Tuning a nanobody against a glycosyltransferase 2-like domain-containing protein

The target, a glycosyltransferase 2-like domain-containing protein: MRRVVRAPWELLKGAFGWLVLFELRNKVLLAPSALRLRRFESAEVRRLAPATAALPTALVATVIATHRRPDALRAAVRSALAQTVRDQVVIVVDDGAGLPELPDDPRLFAVSLARNTAVAGVVRNVGIRLTRSRYVAFLDDDNLWEPDHLERALAVLDSPGGPDGIYTALRRVLPDGTERDTLSVSFDRHRAARESFLDTNAFVARRTDTLHFSRLRRTPKVLPREDWELVHRYSRAHEVRHIPQATVRYLVNPGSYYTTWSG

The starting binder, a 119-residue nanobody: QVQLVESGGGLVQAGGSLRLSCAASGSISNINSMGWYRQAPGKQRELVAAIFSSGSTDYADSVKGRFTISRDNAKNTVYLQMNSLKPGDTAVYYCNLRKNTSRAMENYWGQGTQVTVSS

Co-folded model of the target and the binder:
């Protein structure tokens, strides 16, 4: 009888999945820049903390990263402020371009990083670290929420026995306003180790030490992406559940149509 | 620093009018907006009206058509004309100035002026 001997890395893939191993490789290869970005991020949180000292503790904090998109940003911010959930703070984090004119609302806070990092994870991490809410939500500066997005999320999260994180469905919308399709995929942690099937615009999670983006400067070809890596890592320590209601409008640029639909 | 000086509050009968003024002085470059908030006892402070550096305005639904915000740029002063006042408009009215620094959007508040609308 022959014994089957698996290569050591095959055993590691079985235990951790491709995403974890790719990210470990990325951490090794990008370590110098990641260290500089981590130091910059922490220095910016310290520098900006006085500017957000009056920020109230709300049930949910919405983090919006932005760079040089003032019209789209204002629309995104308005959709966040228009939520039926009122117990919210909205924090805009500008990636070194300077703050544009923003809506006037007592729940709206805005900060500007000292320079352009071009790393969305670092920008979002500053927003996470400057807030103190029980839950954190994310909205891109060029996408929109339906008015019930946070209401639906919190109805599940903030219930007895509720999960630690949720993601809703999203509609992809063309520039002329027509709906192209809907992304709505049930959660599976083993699938999450192999493919991306959700978007941070739809993700709302309980604040834990695990809720942070990696600080890696990724080129477009480097996998996993920062949002994919975050949700997979969060799901290893925390329960993540899908809400099949479409509460996000993802505004698709012409010629940039990508997503994985497996539902 | 920014200083905000409010005036024009008081007691008025329902259906009456008041005009609030807020003069800004100090470090007032890069203004995002100036406006008025109000807070009734037991309620959260809410936006009443704002005027942006672009000239555009925003109003709470409860005051649309009755209140008008305007700005004198030469004096860095904003006005709130309040017409057709209702007892529900009774509150402390606060002037607010938001400005964009290289670091953050900063908020400055006036001391507040009482508006009381009797039935």
């Amino acid at each position: 009888m022959r014994r089957v001997v698996r290569a050591p890395w095959e055993l590691l893939k079985g235990a951790f999945g491709w995403l974890v191993l790719f990210e470990l490789r990325n951490k090794v290869l990008l370590a110098p820049s990641a260290l500089r970005l981590r130091r910059f991020e922490s220095a910016e949180v310290r520098r900006l903390a006085p500017a957000t000292a009056a920020l109230p503790t709300a049930l949910v904090a919405t983090v919006i990263a932005t760079h040089r998109r003032p019209d789209a940003l204002r629309a995104a911010v308005r959709s966040a402020l228009a939520q039926t959930v009122r117990d919210q703070v909205v924090i805009v984090v500008d990636d070194g371009a300077g703050l544009p004119e923003l809506p006037d609302d007592p729940r709206l806070f805005a900060v500007s990083l000292a320079r352009n990092t071009a790393v969305a994870g670092v920008v979002r991490n500053v927003g996470i670290r400057l807030t103190r809410s029980r839950y954190v939500a994310f909205l891109d500066d060029d996408n929109l929420w339906e008015p019930d997005h946070l209401e639906r999320a919190l109805a599940v999260l903030d219930s007895p026995g509720g999960p630690d994180g949720i993601y809703t469905a999203l509609r992809r919308v063309l520039p002329d306003g027509t709906e192209r399709d809907t992304l709505s995929v049930s959660f599976d942690r083993h699938r999450a180790a192999r493919e991306s099937f959700l978007d941070t615009n739809a993700f709302v999670a309980r604040r834990t030490d695990t809720l942070h983006f990696s600080r890696l400067r990724r080129t477009p070809k480097v996998l996993p992406r920062e949002d994919w890596e975050l949700v997979h890592r969060y799901s290893r320590a925390h329960e993540v559940r899908h809400i099949p209601q479409a509460t996000v409008r993802y505004l698709v640029n012409p010629g940039s149509y990508y997503t994985t639909w497996s539902g | 620093q920014v200083q905000l000086v409010e005036s024009g509050g008081g007691l008025v009968q329902a259906g009456g009018s008041l005009r609030l003024s807020c003069a800004a002085s100090g470090s007032i470059s890069n203004i995002n907006s100036m406006g008025w908030y109000r807070q009734a006892p037991g309620k959260q402070r809410e936006l009443v009206a704002a005027i942006f550096s672009s000239g555009s305005t925003d109003y709470a639904d409860s005051v649309k058509g009755r209140f008008t915000i305007s700005r004198d740029n030469a004096k860095n002063t904003v006005y709130l004309q309040m017409n057709s006042l209702k007892p529900g408009d009774t509150a402390v009215y606060y002037c607010n100035l938001r400005k964009n620094t290289s670091r953050a959007m900063e908020n400055y508040w006036g001391q507040g002026t009482q508006v009381t609308v009797s039935s």

Residues are numbered sequentially along each chain, not by an antibody scheme. The site centers on a target loop that mixes the acidic E101, D104 and D105 with prolines. It leads into a strand, L108 to S112, near a helix bearing R47 and L48. At the start, the binder's CDR1 and CDR2 face the loop, while CDR3 reaches both loop and strand, pairing with the strand backbone to backbone. All structures and outcomes here are computed predictions, untested by experiment.

1. The first round makes the swap R103T in CDR3, where the arginine rests against target L48 and shares a backbone hydrogen bond with target S112. Predicted binding improves, and the variant becomes the running best. Threonine keeps the backbone bond and trades the L48 contact for a hydrogen bond to target R47. A short, neutral side chain probably suits this spot better than a second positive charge near R47.

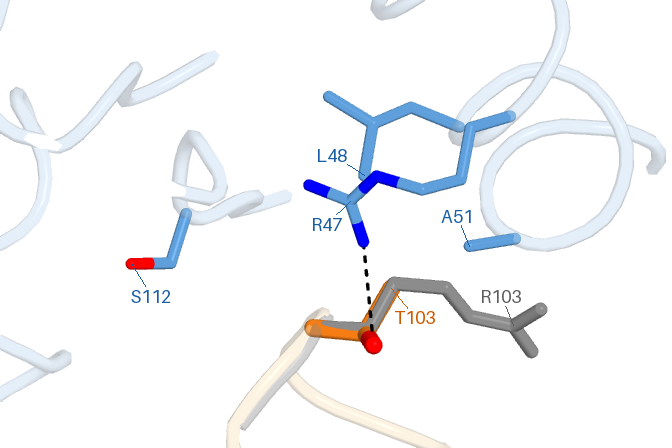
R103T beside target R47, L48, A51 and S112, with the old side chain gray, the new one orange and target residues blue. These views use one predicted model apiece and draw its polar contacts as dashes; some don't hold up in repeat predictions, and the text doesn't count them.

2. This round pairs N32F in CDR1 with R98D in CDR3. Binder N32 touches target E101 and bonds to the L102 backbone, while binder R98 forms a salt bridge with target D104 and bonds to the D105 backbone. The variant's predicted affinity, set against the running best, comes out far behind, and both swaps are dropped. No reliable bound arrangement emerges. Replacing a salt bridge with two facing acids is a plausible cause, though neither swap is tested alone.

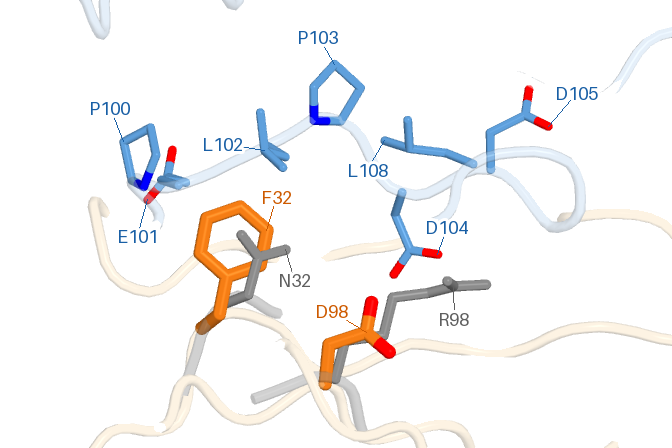
N32F and R98D, laid onto the earlier design's pose, near target E101, L102, D104 and D105.

3. The swap A104W enlarges a CDR3 alanine that sits against target V111. The variant is predicted to be strongly affinity-lowering, so alanine stays. The binder can no longer be placed with confidence. Since the binder residues on either side bond to the target's backbone, there is probably too little room here for tryptophan.

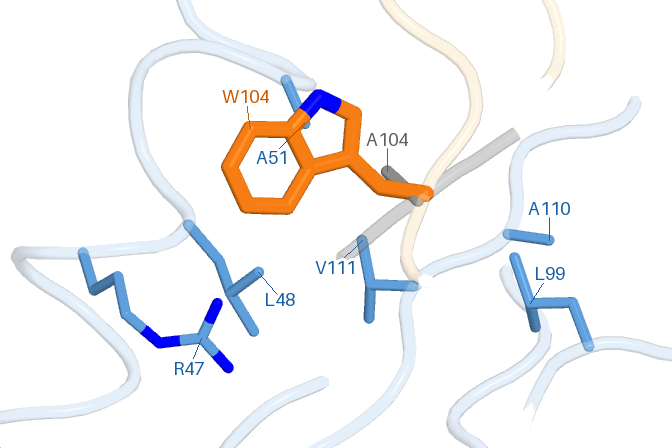
A104W with target R47, L48, A51, L99, A110 and V111.

4. Next come S33L in CDR1 and S102P in CDR3. Binder S33 hydrogen-bonds to target D104, and binder S102 only grazes target S112. The pair is expected to strengthen the complex, and both swaps join the running best. Leucine lies against target P106, and the new proline makes a backbone hydrogen bond with target L99. Elsewhere, binder N107 gains contact with target L55, binder R98 loses its bond to target D105, and binder M105 leaves target L108. A nonpolar partner for P106 and a stiffer CDR3 could each contribute.

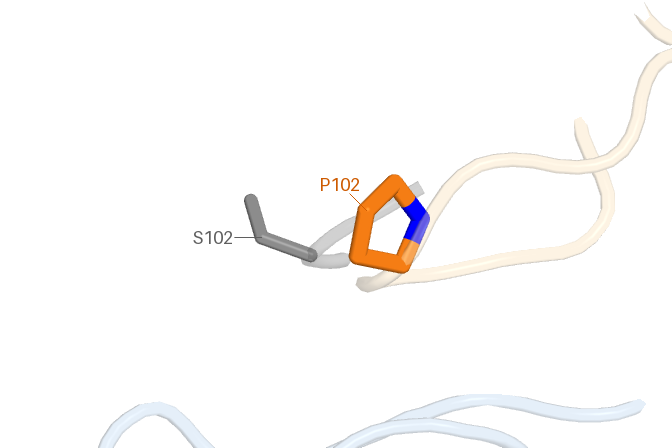
S102P, with no target residue close enough to be drawn.

5. This round combines N32K with F52Y in CDR2. By now binder N32 only brushes target D104, while binder F52 lies across target D104, D105 and P106. Against the running best, the prediction is much weaker binding, and neither swap is kept. With no dependable pose, contacts cannot explain the loss, but a positive charge near an acidic loop is evidently no guarantee of a gain.

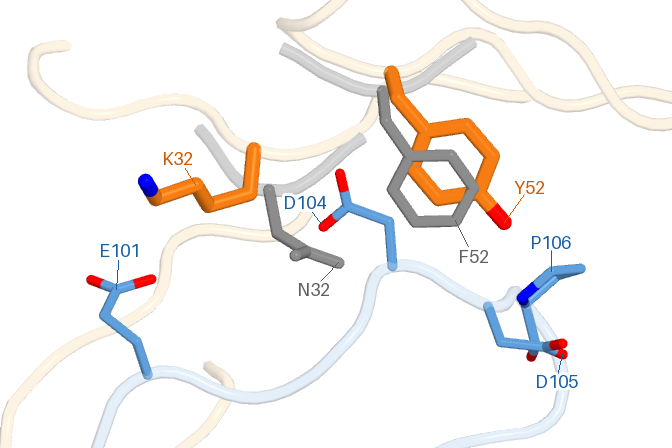
F52Y and N32K with target E101, D104, D105 and P106.

6. The swaps F52E and S56T both fall in CDR2, replacing the ring that spans target D104 to P106 and a serine at the edge of D104. Predicted binding worsens sharply, and the running best stands. Glutamate touches only D104, bringing like charges together, and threonine finds no stable contact. Binder S54 loses its bond to D104 and binder D58 leaves P106, although binder A50 and M105 gain contacts with target P106 and L108, respectively. Repulsion and lost ring packing are the likely costs.

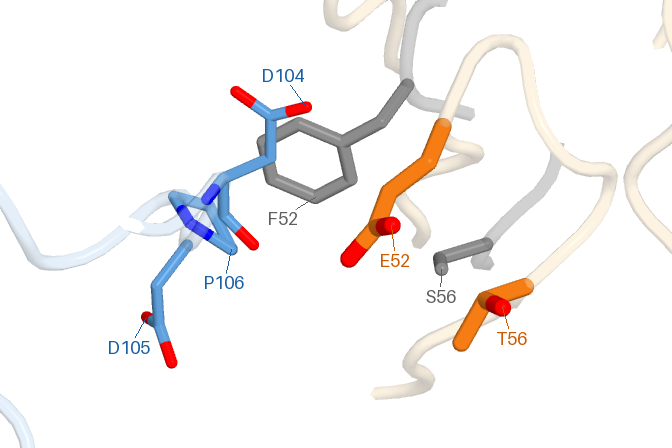
F52E and S56T with target D104, D105 and P106.

7. Here S56T is made alone, at the serine that skims target D104. Its computed affinity comes out about even with the running best, and serine is retained. Threonine makes the same glancing contact, which suggests that F52E caused most of the previous round's loss.

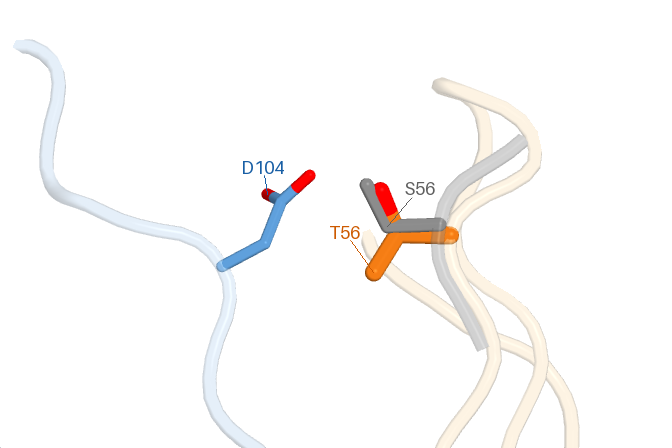
S56T beside target D104.

8. This round joins F52I to P102T. Binder F52 covers target D104 to P106, and binder P102 shares a backbone bond with target L99. The variant is modelled as affinity-lowering and is set aside. Threonine preserves the backbone bond, but isoleucine reaches only D104. Binder S54 loses its bond to D104, while binder N32 gains one and binder A50 meets P106. A branched side chain may cover the loop less well than a flat ring, though losing proline's rigidity could also matter.

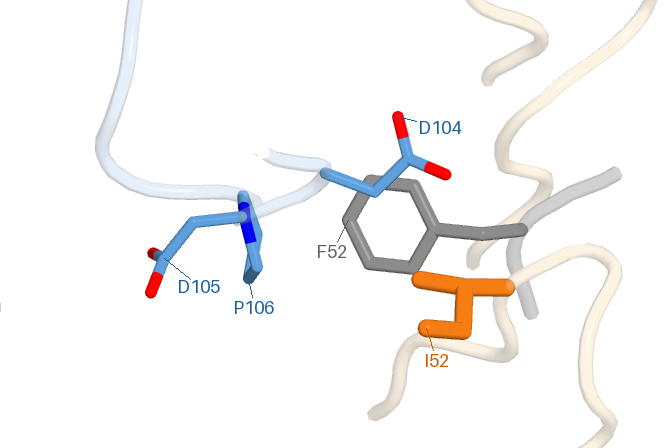
F52I with target D104, D105 and P106.

9. The swaps are now N32Y and T103S. Binder N32 scarcely reaches target D104, and binder T103 at this stage holds only its backbone bond to target S112. Together they are expected to strengthen the complex, and both are carried forward. Tyrosine lies against target P103 and D104 and hydrogen-bonds to the backbones of target P103 and D105, while serine keeps the S112 bond. Binder S56 gains a bond to D104 and binder M105 regains target L108, though binder R98 loses its packing against target P106. Tyrosine's reach and hydroxyl offer the likeliest explanation, but its effect is not separated from that of T103S.

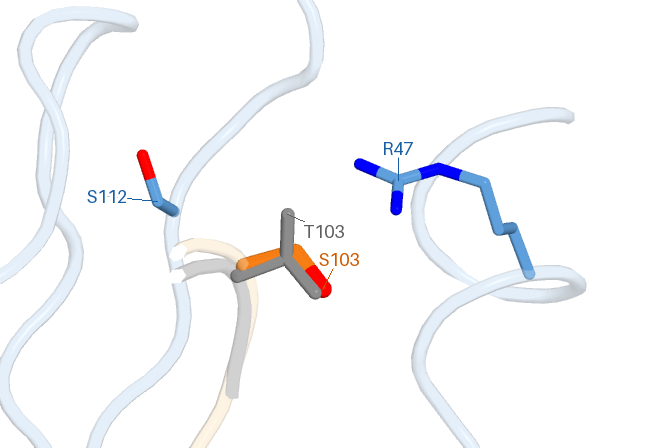
T103S with target R47 and S112.

10. This round makes Y32L and N107F. Binder Y32 bonds to the target loop's backbone, and binder N107, in CDR3, bonds to the backbone of target A51 and touches L55. Compared with the running best, predicted binding is far weaker, so both swaps are discarded. There is no trustworthy pose to inspect. Neither new side chain can form hydrogen bonds, so the pair may release two separate anchors.

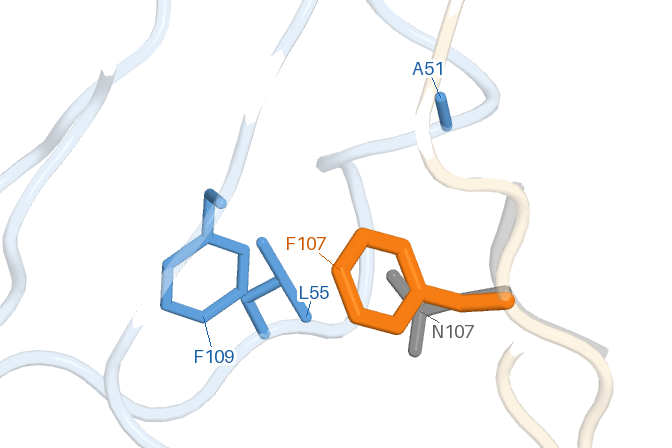
N107F with target A51, L55 and F109.

11. Here F52I is paired with R98I. Binder F52 still spans target D104 to P106, while binder R98 now bonds to the backbones of target P106 and L108 and leans on F109. Predicted binding worsens greatly, and the running best is unchanged. The binder's placement is uncertain. Isoleucine cannot reproduce arginine's hydrogen bonds, which probably adds to any cost of removing the ring at 52.

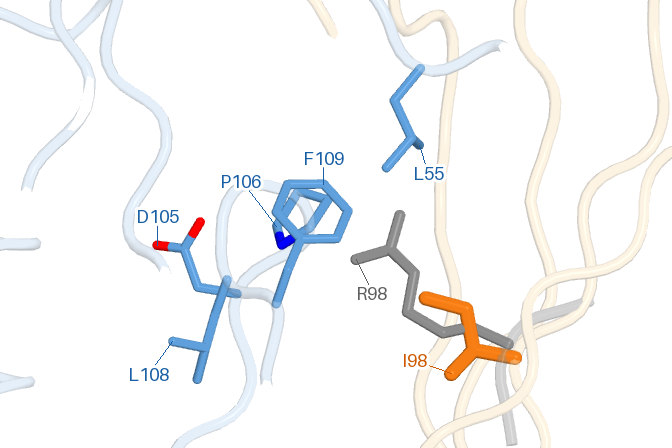
R98I, laid onto the earlier design's pose, with target L55, D105, P106, L108 and F109.

12. The swaps R98W and N100R both lie in CDR3. Binder R98 holds the target backbone where loop meets strand, whereas binder N100 by now has no consistent partner. The variant is predicted to be strongly affinity-lowering and is not kept. It yields no convincing complex. Tryptophan may fit poorly at 98, and an arginine two positions along apparently does not compensate, or may do harm itself.

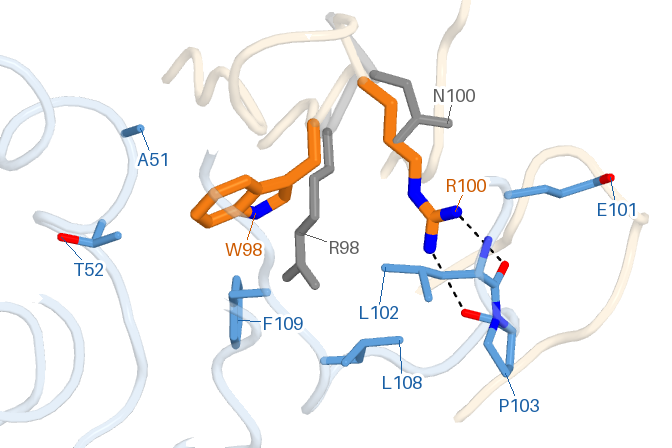
R98W and N100R near target A51, E101, L102, L108 and F109.

13. This round combines S56N with P102W. Binder S56 hydrogen-bonds to target D104, and binder P102 lightly touches target G98, L99 and S112. The pair is expected to weaken the complex severely, and both swaps are dropped. New contacts cannot be assigned reliably. Tryptophan might crowd or reshape CDR3, and asparagine might disturb the D104 bond.

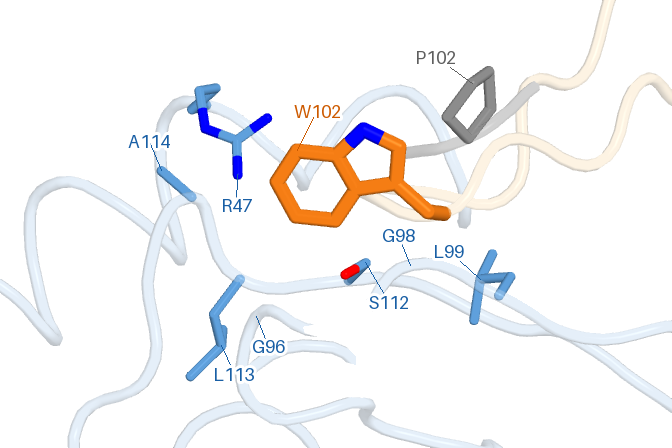
P102W, laid onto the earlier design's pose, near target R47, G98, L99 and S112.

14. The swaps L33F and S56T change the leucine resting on target P106 and the serine bonded to target D104. Against the running best, modelled binding is weaker, and neither is adopted. Phenylalanine still meets P106, but threonine only grazes D104. Binder Y32 loses its packing on the loop and its bond to target P103, although binder N107 gains contacts with target A51 and A53. The larger ring may displace the neighboring tyrosine. S56T, neutral in round 7, may also cost more now that serine has a hydrogen bond to lose.

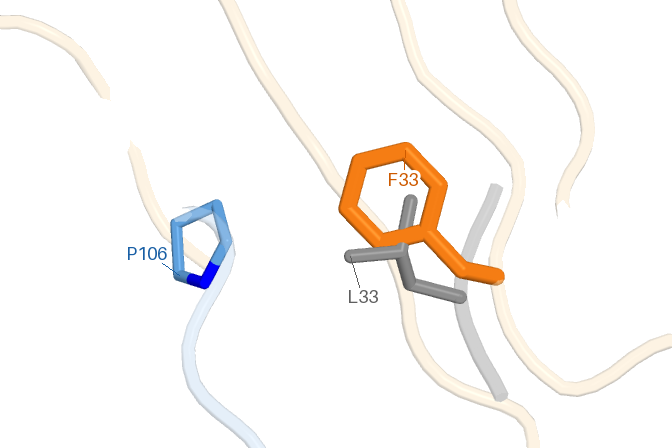
L33F beside target P106.

The best design overall comes from round 9 and differs from the start by N32Y, S33L, S102P and R103S. It is predicted to bind far better than the starting nanobody, with a confidently modelled interface.

Its sequence: QVQLVESGGGLVQAGGSLRLSCAASGSISNIYLMGWYRQAPGKQRELVAAIFSSGSTDYADSVKGRFTISRDNAKNTVYLQMNSLKPGDTAVYYCNLRKNTPSAMENYWGQGTQVTVSS

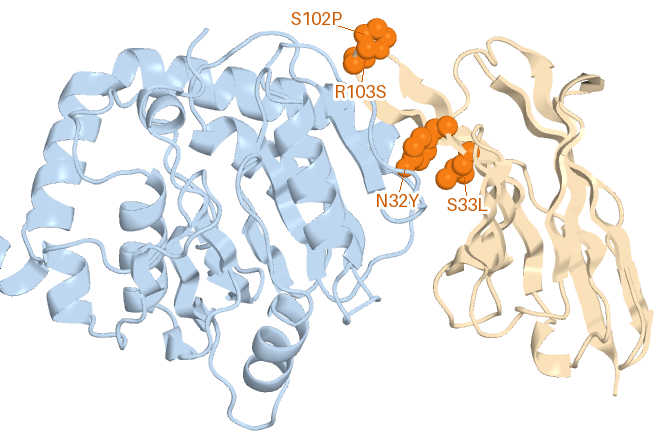
The whole final complex, with the target pale blue, the binder pale orange and the side chains that differ from the start as orange spheres.

Along the target's P103 to P106 loop, the predictions favor uncharged packing and hydrogen bonds. On the binder, that means tyrosine at 32 to reach the backbone, leucine at 33 against P106, phenylalanine at 52 across the loop, and serines at 54 and 56 to bond with D104.

Along the target strand, they favor binder R98 for its bonds to the backbone, followed by proline at 102, a small polar residue at 103 and alanine at 104. Binder S103 and M105 pair with the backbones of target S112 and A110, and the methionine also packs among target L102, L108 and F109. Binder N107 and the framework residues Y37, Q44 and W109 extend the interface over target A51 to T57.

The predictions disfavor an acid at binder position 52 and tryptophan at 104. Every variant that replaces binder F52 or R98 also fares worse, as do those with bulky rings at 33 or 102, or with nonpolar side chains at both 32 and 107. These warnings come from paired swaps, so they apply more firmly to the combinations than to any single residue.